Mutating an antibody Fv against a PadR family regulator

The target, a PadR family transcriptional regulator from Actinomycetota: MSNKQSMHMKGYVLQLFADRGPLWTDAVIDAVEAEYGVSGPYWRGTVRLTLVDLYAGGLLSEQEATVDPERTQGEERVLFKYALTDFGRERMAQSGLATNRGGVPA

The starting Fv: VH: DVQLVESGGGLVQPGGSRKLSCAASGFKFSYSEMHWVRQAPEMGLEWVAYINPIGSITYYGDTVKGRFTISRDNPKNTLFLQMTSLRSEDTAMYYCARVADLLFSFKLPMDYWGQGTSVTVSS VL: NIMLTQSPSSLAVSAGERVTMSCKSTQSLLYGNYEKSFLAWYQQKPGQSPKLLIYWASTRASGVPDRFTGSGSGTDFTLTINSVQPEDLAVYYCHQYVSGHTFGGGTKLEIK

Co-folded model of the target and the binder:
């Protein structure tokens, strides 16, 4: 996998939020696993780091947090609910990603 | 041309306060992560603080946590470092530094640094 | 808490010689898919602020001459200057940005 191809995940994740609205960590993991045909703790960790990076950069905001072992493979791991920020939408548009069809605000 | 110009340094007494400014031009300041890094005389570099593009997330080095506050005024293209409870070991040249704006790149380091402003903490 | 150790602390060479300097990390600097090490090299000439040379361990920053080469991955990193020029007189710092930010102690390069 080249460096150019590995950049797809941040773009894909941002589009998930643009398309679906706020999402919990586990829902994002499920979507990435399905889209990329991947699974397991390595990829779950990679998605979590990606979400943390987007949150730290101000592209996602943190809405809610919870602990639910049934959704985290029996672990007491925090789940976060993220939402795309106005800054995130601006950066997606500036980068050529579609935020909504027909220019309708999300 | 990218420019970062620090100001607000000078002589200050121990326990005192000082607010540093960094005026930015030549790039989209509001898209950039920003840092403060300091260098004591004849010494190496020490990271001080980080702030994300919208100002919602900040991080601090262990030696300044609780005493220093990084902030930004994006409409004015200005970065700040509010320093309080100053100690002699805070004596240093203070640099502001930006991270290049590559949204979909892997995490990047600082790629442009200002010329610095000197802070001397002395009785 | 990631620490960086640079070696040697200083060295002196003649112009045209090849120079190699080391940066070692107490923890791996790989991130995500283990394809990128978040290690940078900075050059600080006397009286100047630092200038970025290398990021992601081996990627040359814009405008940096081809004689500067970064290599290594994980914990062991090297900066090589293939044919040192008089203007390369500086202190060279490595910098990790995986978890927090840490700089090495620097390697001072002098030109005979």
């Amino acid at each position: 996998m080249s460096n150019k191809q590995s950049m797809h995940m941040k773009g894909y994740v941002l589009q998930l939020f643009a398309d679906r609205g706020p999402l919990w960590t586990d829902a994002v993991i499920d979507a990435v696993e399905a889209e990329y045909g991947v699974s397991g703790p390595y990829w779950r960790g990679t998605v979590r780091l990606t979400l943390v990076d987007l949150y730290a950069g101000g592209l996602l905001s943190e809405q809610e947090a919870t602990v639910d072992p049934e959704r985290t493979q029996g672990e007491e791991r925090v789940l976060f609910k993220y939402a795309l920020t106005d800054f995130g939408r601006e950066r997606m548009a500036q980068s050529g990603l579609a935020t909504n069809r027909g220019g309708v605000p999300a | 041309d990218v420019q970062l110009v620090e100001s607000g340094g000078g002589l200050v007494q121990p326990g005192g306060s000082r607010k540093l400014s960094c005026a930015a031009s030549g790039f989209k300041f509001s898209y950039s992560e920003m840092h403060w890094v300091r260098q004591a005389p004849e010494m190496g570099l020490e990271w001080v603080a980080y702030i994300n593009p919208i100002g919602s997330i900040t991080y601090y080095g262990d030696t300044v946590k609780g005493r220093f506050t990084i902030s930004r005024d994006n409409p004015k293209n200005t970065l700040f470092l509010q320093m309080t409870s100053l100690r002699s070991e805070d004596t240093a040249m203070y640099y502001c530094a930006r991270v290049a704006d590559l949204l979909f790149s892997f995490k990047l380091p600082m790629d442009y640094w200002g010329q610095g402003t000197s802070v001397t903490v002395s009785s | 808490n990631i620490m960086l150790t640079q070696s040697p602390s200083s060295l002196a060479v003649s112009a045209g010689e090849r120079v190699t300097m080391s940066c070692k990390s107490t923890q791996s600097l790989l991130y995500g898919n283990y394809e990128k090490s978040f290690l940078a090299w900075y050059q600080q000439k006397p009286g100047q602020s630092p200038k970025l040379l290398i990021y992601w361990a081996s990627t040359r920053a814009s405008g940096v001459p081809d004689r500067f080469t970064g290599s290594g991955s994980g914990t062991d990193f090297t900066l090589t200057i293939n044919s040192v020029q008089p203007e390369d007189l500086a202190v060279y710092y490595c910098h990790q940005y995986v978890s927090g930010h840490t700089f090495g102690g620097g390697t001072k390069l002098e030109i005979k």

The site was largely helical, taking in the target's N-terminal stretch, residues 42 to 59, and a surface around Phe87 and Arg91. Antibody residues are marked VH or VL and numbered sequentially along each chain; unmarked residues belong to the target. All structures and outcomes were computed, with a model's score for the interface standing in for an assay.

Round 1 put valine in place of VH Ile57, which touched Tyr55 and Ala56; tyrosine in place of VH Leu102, which had no steady contact; and tyrosine in place of VH Phe106, which lay against Asn3 and Met7. The modelled interaction got stronger, and the variant became the running best. VH Val57 kept both contacts, VH Tyr102 grazed Lys10, and VH Tyr106 added a hydrogen bond to Asn3. That bond may have helped, although no mutation was tested alone.

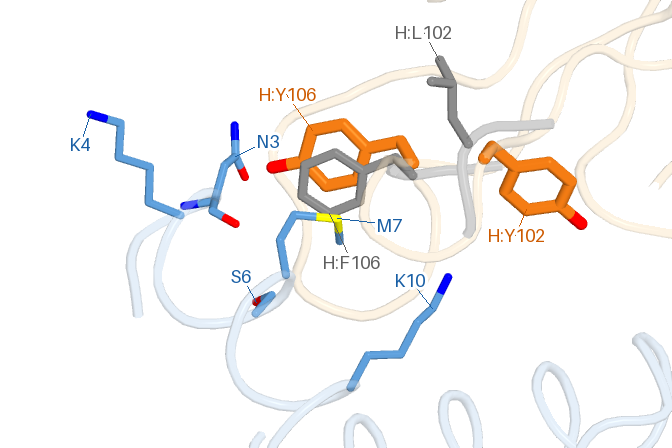
VH Phe106 and VH Leu102 changed to tyrosine near Asn3, Met7 and Lys10, with old side chains gray, new ones orange and target residues blue. Dashes in these pictures mark polar contacts in a single prediction; the text goes by what most predictions agree on, which may be fewer bonds.

Round 2 tried leucine in place of VH Asn52, which hydrogen-bonded to the Ala56 backbone, and isoleucine in place of VL Tyr34, which touched Ser6 and Met7. The pair was predicted to impair binding severely. No reliable complex emerged, but leucine's side chain cannot hydrogen-bond, a possible contributor.

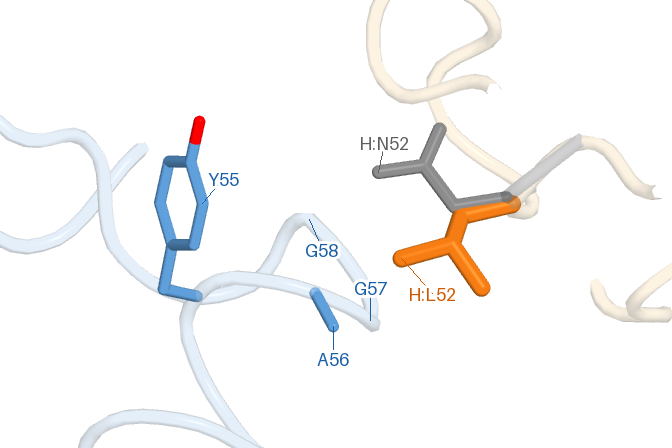
Leucine at VH 52, overlaid on the earlier pose near Ala56 and Gly57.

Round 3 placed leucine at VH Ile54, which contacted Gly58 and Phe87, and valine at VH Leu103, whose contacts included Leu59 and Arg91. The variant was far inferior by the score and could not be placed with confidence. Both mutations preserved hydrophobicity but altered branching, so shape may have mattered.

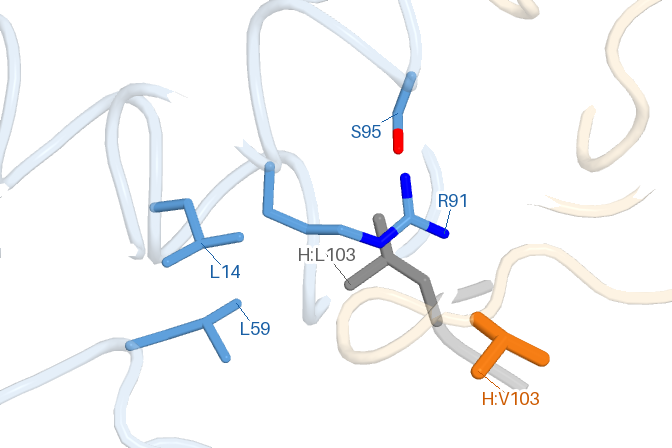
Valine at VH 103 near Leu59 and Arg91.

Round 4 combined lysine in place of VH Tyr31, phenylalanine in place of VH Leu103 and serine in place of VL Lys36. The tyrosine had touched Phe87, Glu90, Arg91 and Gln94, hydrogen-bonding to Glu90; the leucine had met Leu59 and Arg91; the lysine had only brushed Asn3. Predicted binding was much weaker, and the pose was uncertain. Losing the well-connected tyrosine was a plausible but untested cause.

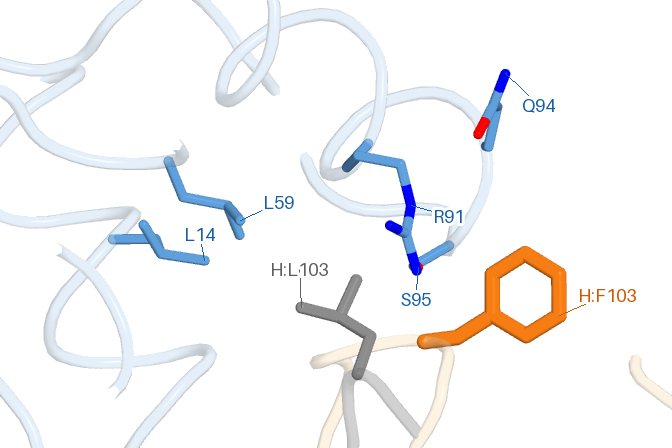
Phenylalanine at VH 103 near Leu59, Arg91 and Ser95.

Round 5 put threonine in place of VH Tyr106, the partner of Asn3 and Met7. The modelled interaction got much weaker. The Fv adopted a different pose, with threonine hydrogen-bonded to the Gly57 backbone and, through its own backbone, to Arg91. These bonds apparently could not compensate for a large aromatic ring.

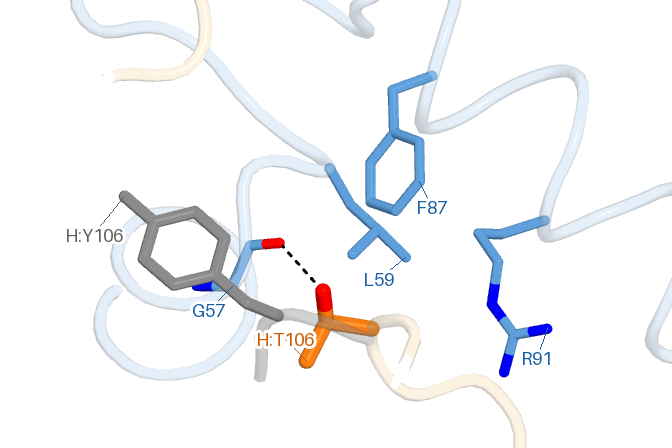
Threonine at VH 106 near Gly57 and Arg91, with the old binder overlaid on the new pose.

Round 6 substituted valine for VH Pro53, which rested against Phe87, and methionine for VH Asp101, which formed a salt bridge with Arg91. The variant was predicted to bind far more weakly, with no dependable pose. The loss of either the charge or proline's rigidity could have been responsible.

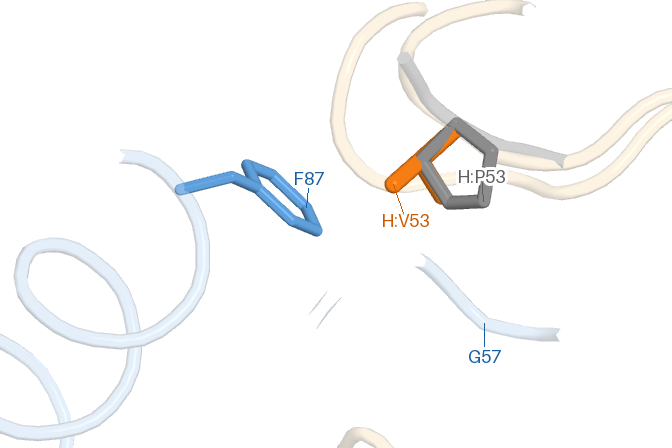
Valine at VH 53, overlaid on the earlier pose near Gly57 and Phe87.

Round 7 introduced proline in place of VH Glu33, which had no steady contact. The mutation was predicted to improve binding and was carried forward. Proline made no steady contact either, but the pose shifted: VH Phe104 gained Leu59 and Arg91, VH Tyr59 reached Ala56, and VH Tyr106 left Met7 and now lay by Gly57. The benefit was presumably indirect, through loop shape or removal of a charge.

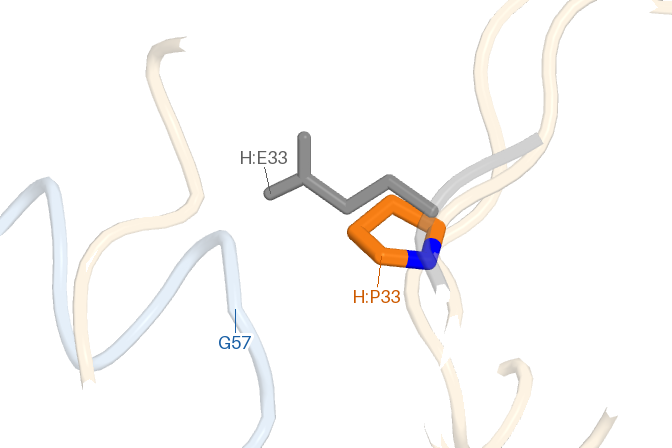
Proline in place of VH Glu33, with Gly57 drawn.

Round 8 tried isoleucine in place of VL Gly32, whose backbone hydrogen-bonded to Tyr42, and phenylalanine in place of VL Tyr34, which touched Ser6. The result was inferior by the score. Phenylalanine kept Ser6, but isoleucine lost the bond and only grazed Leu49, while VH Phe104 lost Leu59 and Arg91. The added bulk may have disturbed the seating of the Fv.

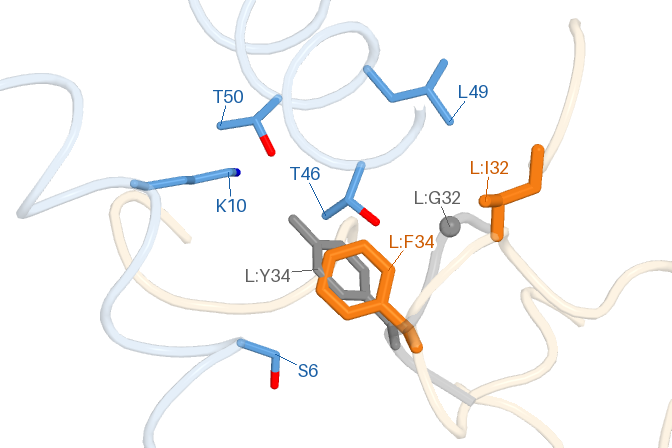
Isoleucine at VL 32 and phenylalanine at VL 34 near Ser6 and Leu49.

Round 9 put glycine in place of VH Val57, which contacted Tyr55 and Ala56, and arginine in place of VH Tyr106, which lay against Gly57. The modelled interaction got weaker. Neither new residue held a steady contact, suggesting that glycine was too small, arginine too flexible and polar, or both.

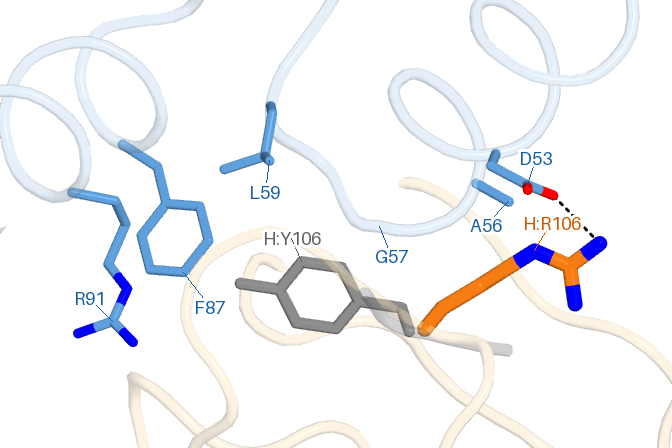
Arginine at VH 106 near Asp53, Gly57 and Arg91.

Round 10 placed phenylalanine at VH Tyr50, which hydrogen-bonded to the Ala56 backbone, and aspartate at VL Tyr34, which touched Ser6. The variant was predicted to bind more tightly and became the running best. Phenylalanine merely brushed Ala56, whereas aspartate hydrogen-bonded to Ser6. One bond was thus traded for another, which did not clearly explain the gain.

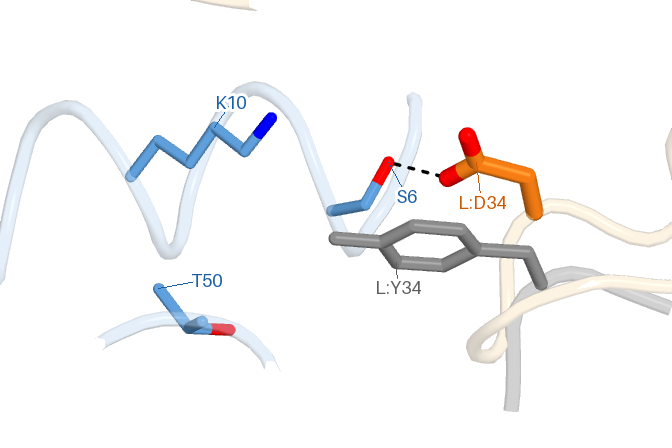
Aspartate at VL 34 near Ser6 and Lys10.

Round 11 used proline in place of VH Phe104, which nestled among Leu14, Leu59, Arg91, Met92 and Leu97, and lysine in place of VH Tyr106, which by then covered Asp53, Ala56 and Gly57. Together they were predicted to impair binding greatly, and no trustworthy pose was found. Removing two rings probably stripped away much of the buried surface.

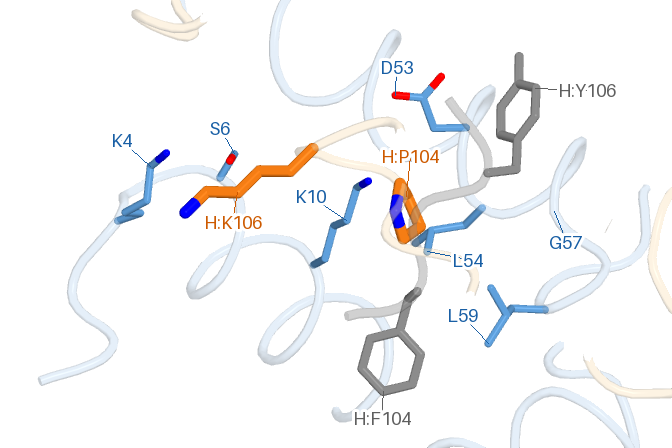
Proline at VH 104 and lysine at VH 106, overlaid on the earlier pose near Lys10, Asp53 and Leu59.

Round 12 put valine in place of VH Phe104 in that same hydrophobic pocket, methionine in place of VL Gly32, which grazed Leu49, and serine in place of VL Asn33, which lightly touched Ser6, Tyr42, Trp43 and Thr46. The modelled interaction became far weaker. Methionine met Leu49 and serine brushed Tyr42, but valine reached only Met7. The vacated pocket was the likeliest cause, though it was not isolated.

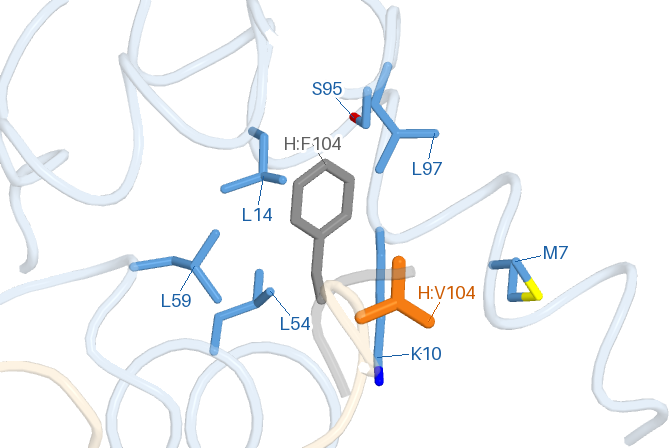
Valine at VH 104 near Met7, Leu14 and Leu59.

Round 13 tested threonine in place of VH Ile54, the neighbor of Gly58 and Phe87. The variant was far inferior by the score. Threonine kept Phe87 but lost Gly58, and VH Tyr106 lost Gly57. Since both side chains are beta-branched, the position appeared to need isoleucine's greater length or hydrophobicity.

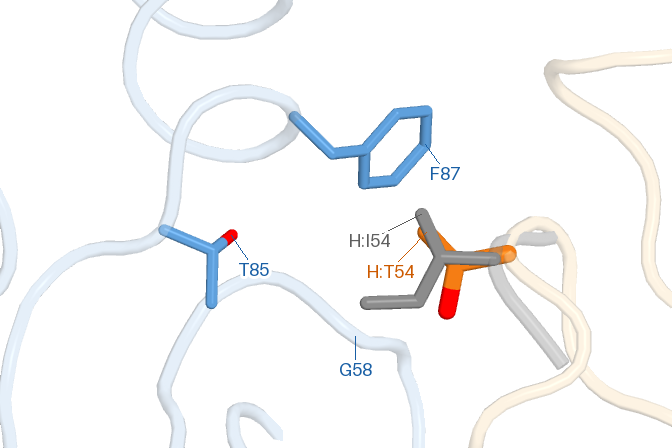
Threonine at VH 54 near Gly58 and Phe87.

Round 14 put glycine in place of VH Tyr106, over Asp53, Ala56 and Gly57. The variant was predicted to bind more weakly. Glycine made no steady contact and VH Phe104 lost Met92, although VL Asn33 gained a hydrogen bond to Thr46. Again the ring seemed to supply useful surface.

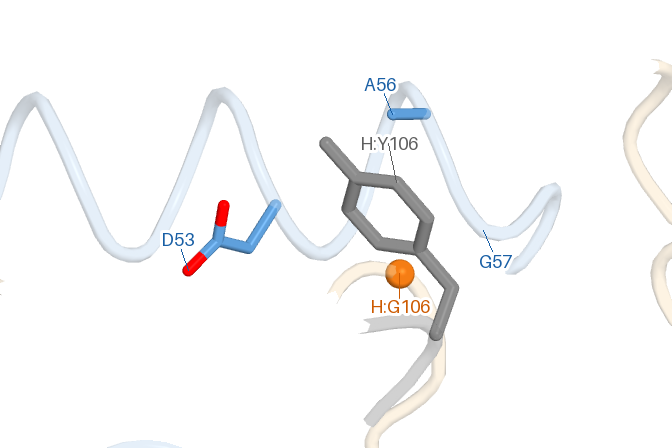
Glycine at VH 106 near Asp53, Ala56 and Gly57.

Round 15 introduced proline in place of VH Leu103, which now touched Met7, and tyrosine in place of VL Asp34, which hydrogen-bonded to Ser6. The modelled interaction got stronger, and both mutations were kept. Proline retained Met7, while the restored tyrosine both bonded to Ser6 and lay against it. VL Asn33 bonded to Thr46, and VL Glu35 reached Met1. A stiffer loop or the added surface may have helped.

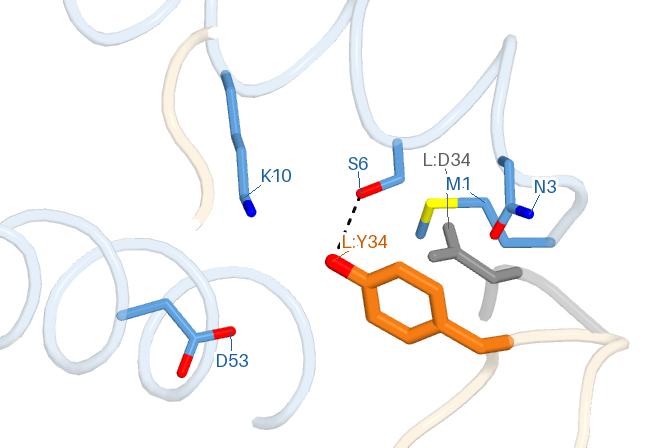
Tyrosine in place of VL Asp34 near Met1, Ser6 and Lys10.

This variant was the best overall, far superior to the start by the score, and its interface was modelled with confidence. It carried VH Pro33, VH Phe50, VH Val57, VH Tyr102, VH Pro103 and VH Tyr106, while VL had returned to its original sequence.

The final Fv: VH: DVQLVESGGGLVQPGGSRKLSCAASGFKFSYSPMHWVRQAPEMGLEWVAFINPIGSVTYYGDTVKGRFTISRDNPKNTLFLQMTSLRSEDTAMYYCARVADYPFSYKLPMDYWGQGTSVTVSS VL: NIMLTQSPSSLAVSAGERVTMSCKSTQSLLYGNYEKSFLAWYQQKPGQSPKLLIYWASTRASGVPDRFTGSGSGTDFTLTINSVQPEDLAVYYCHQYVSGHTFGGGTKLEIK

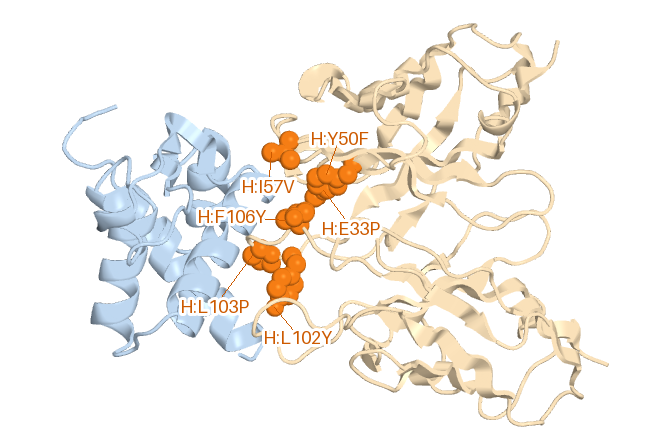
The final complex, with the target pale blue, the Fv pale orange and side chains that differ from the start as orange spheres.

For this target, the predictions favored a large aromatic at VH 104 to fill the pocket around Leu14, Leu59 and Met92, tyrosine at VH 106 over Asp53, Ala56 and Gly57, and isoleucine at VH 54 against Gly58 and Phe87. Proline was favored at VH 33 and accommodated at VH 103. The best model also relied on polar pairings, none tested singly: VH Tyr31 with Glu90, VH Asn52 with the Ala56 backbone, VH Asp101 with Arg91, VL Tyr31 with Asp53 and VL Tyr34 with Ser6. The predictions argued against a polar residue at VH 54 and against small or positively charged replacements at VH 106. On the evidence of combined mutations only, they also disfavored shrinking VH 104 or adding bulk at VL 32.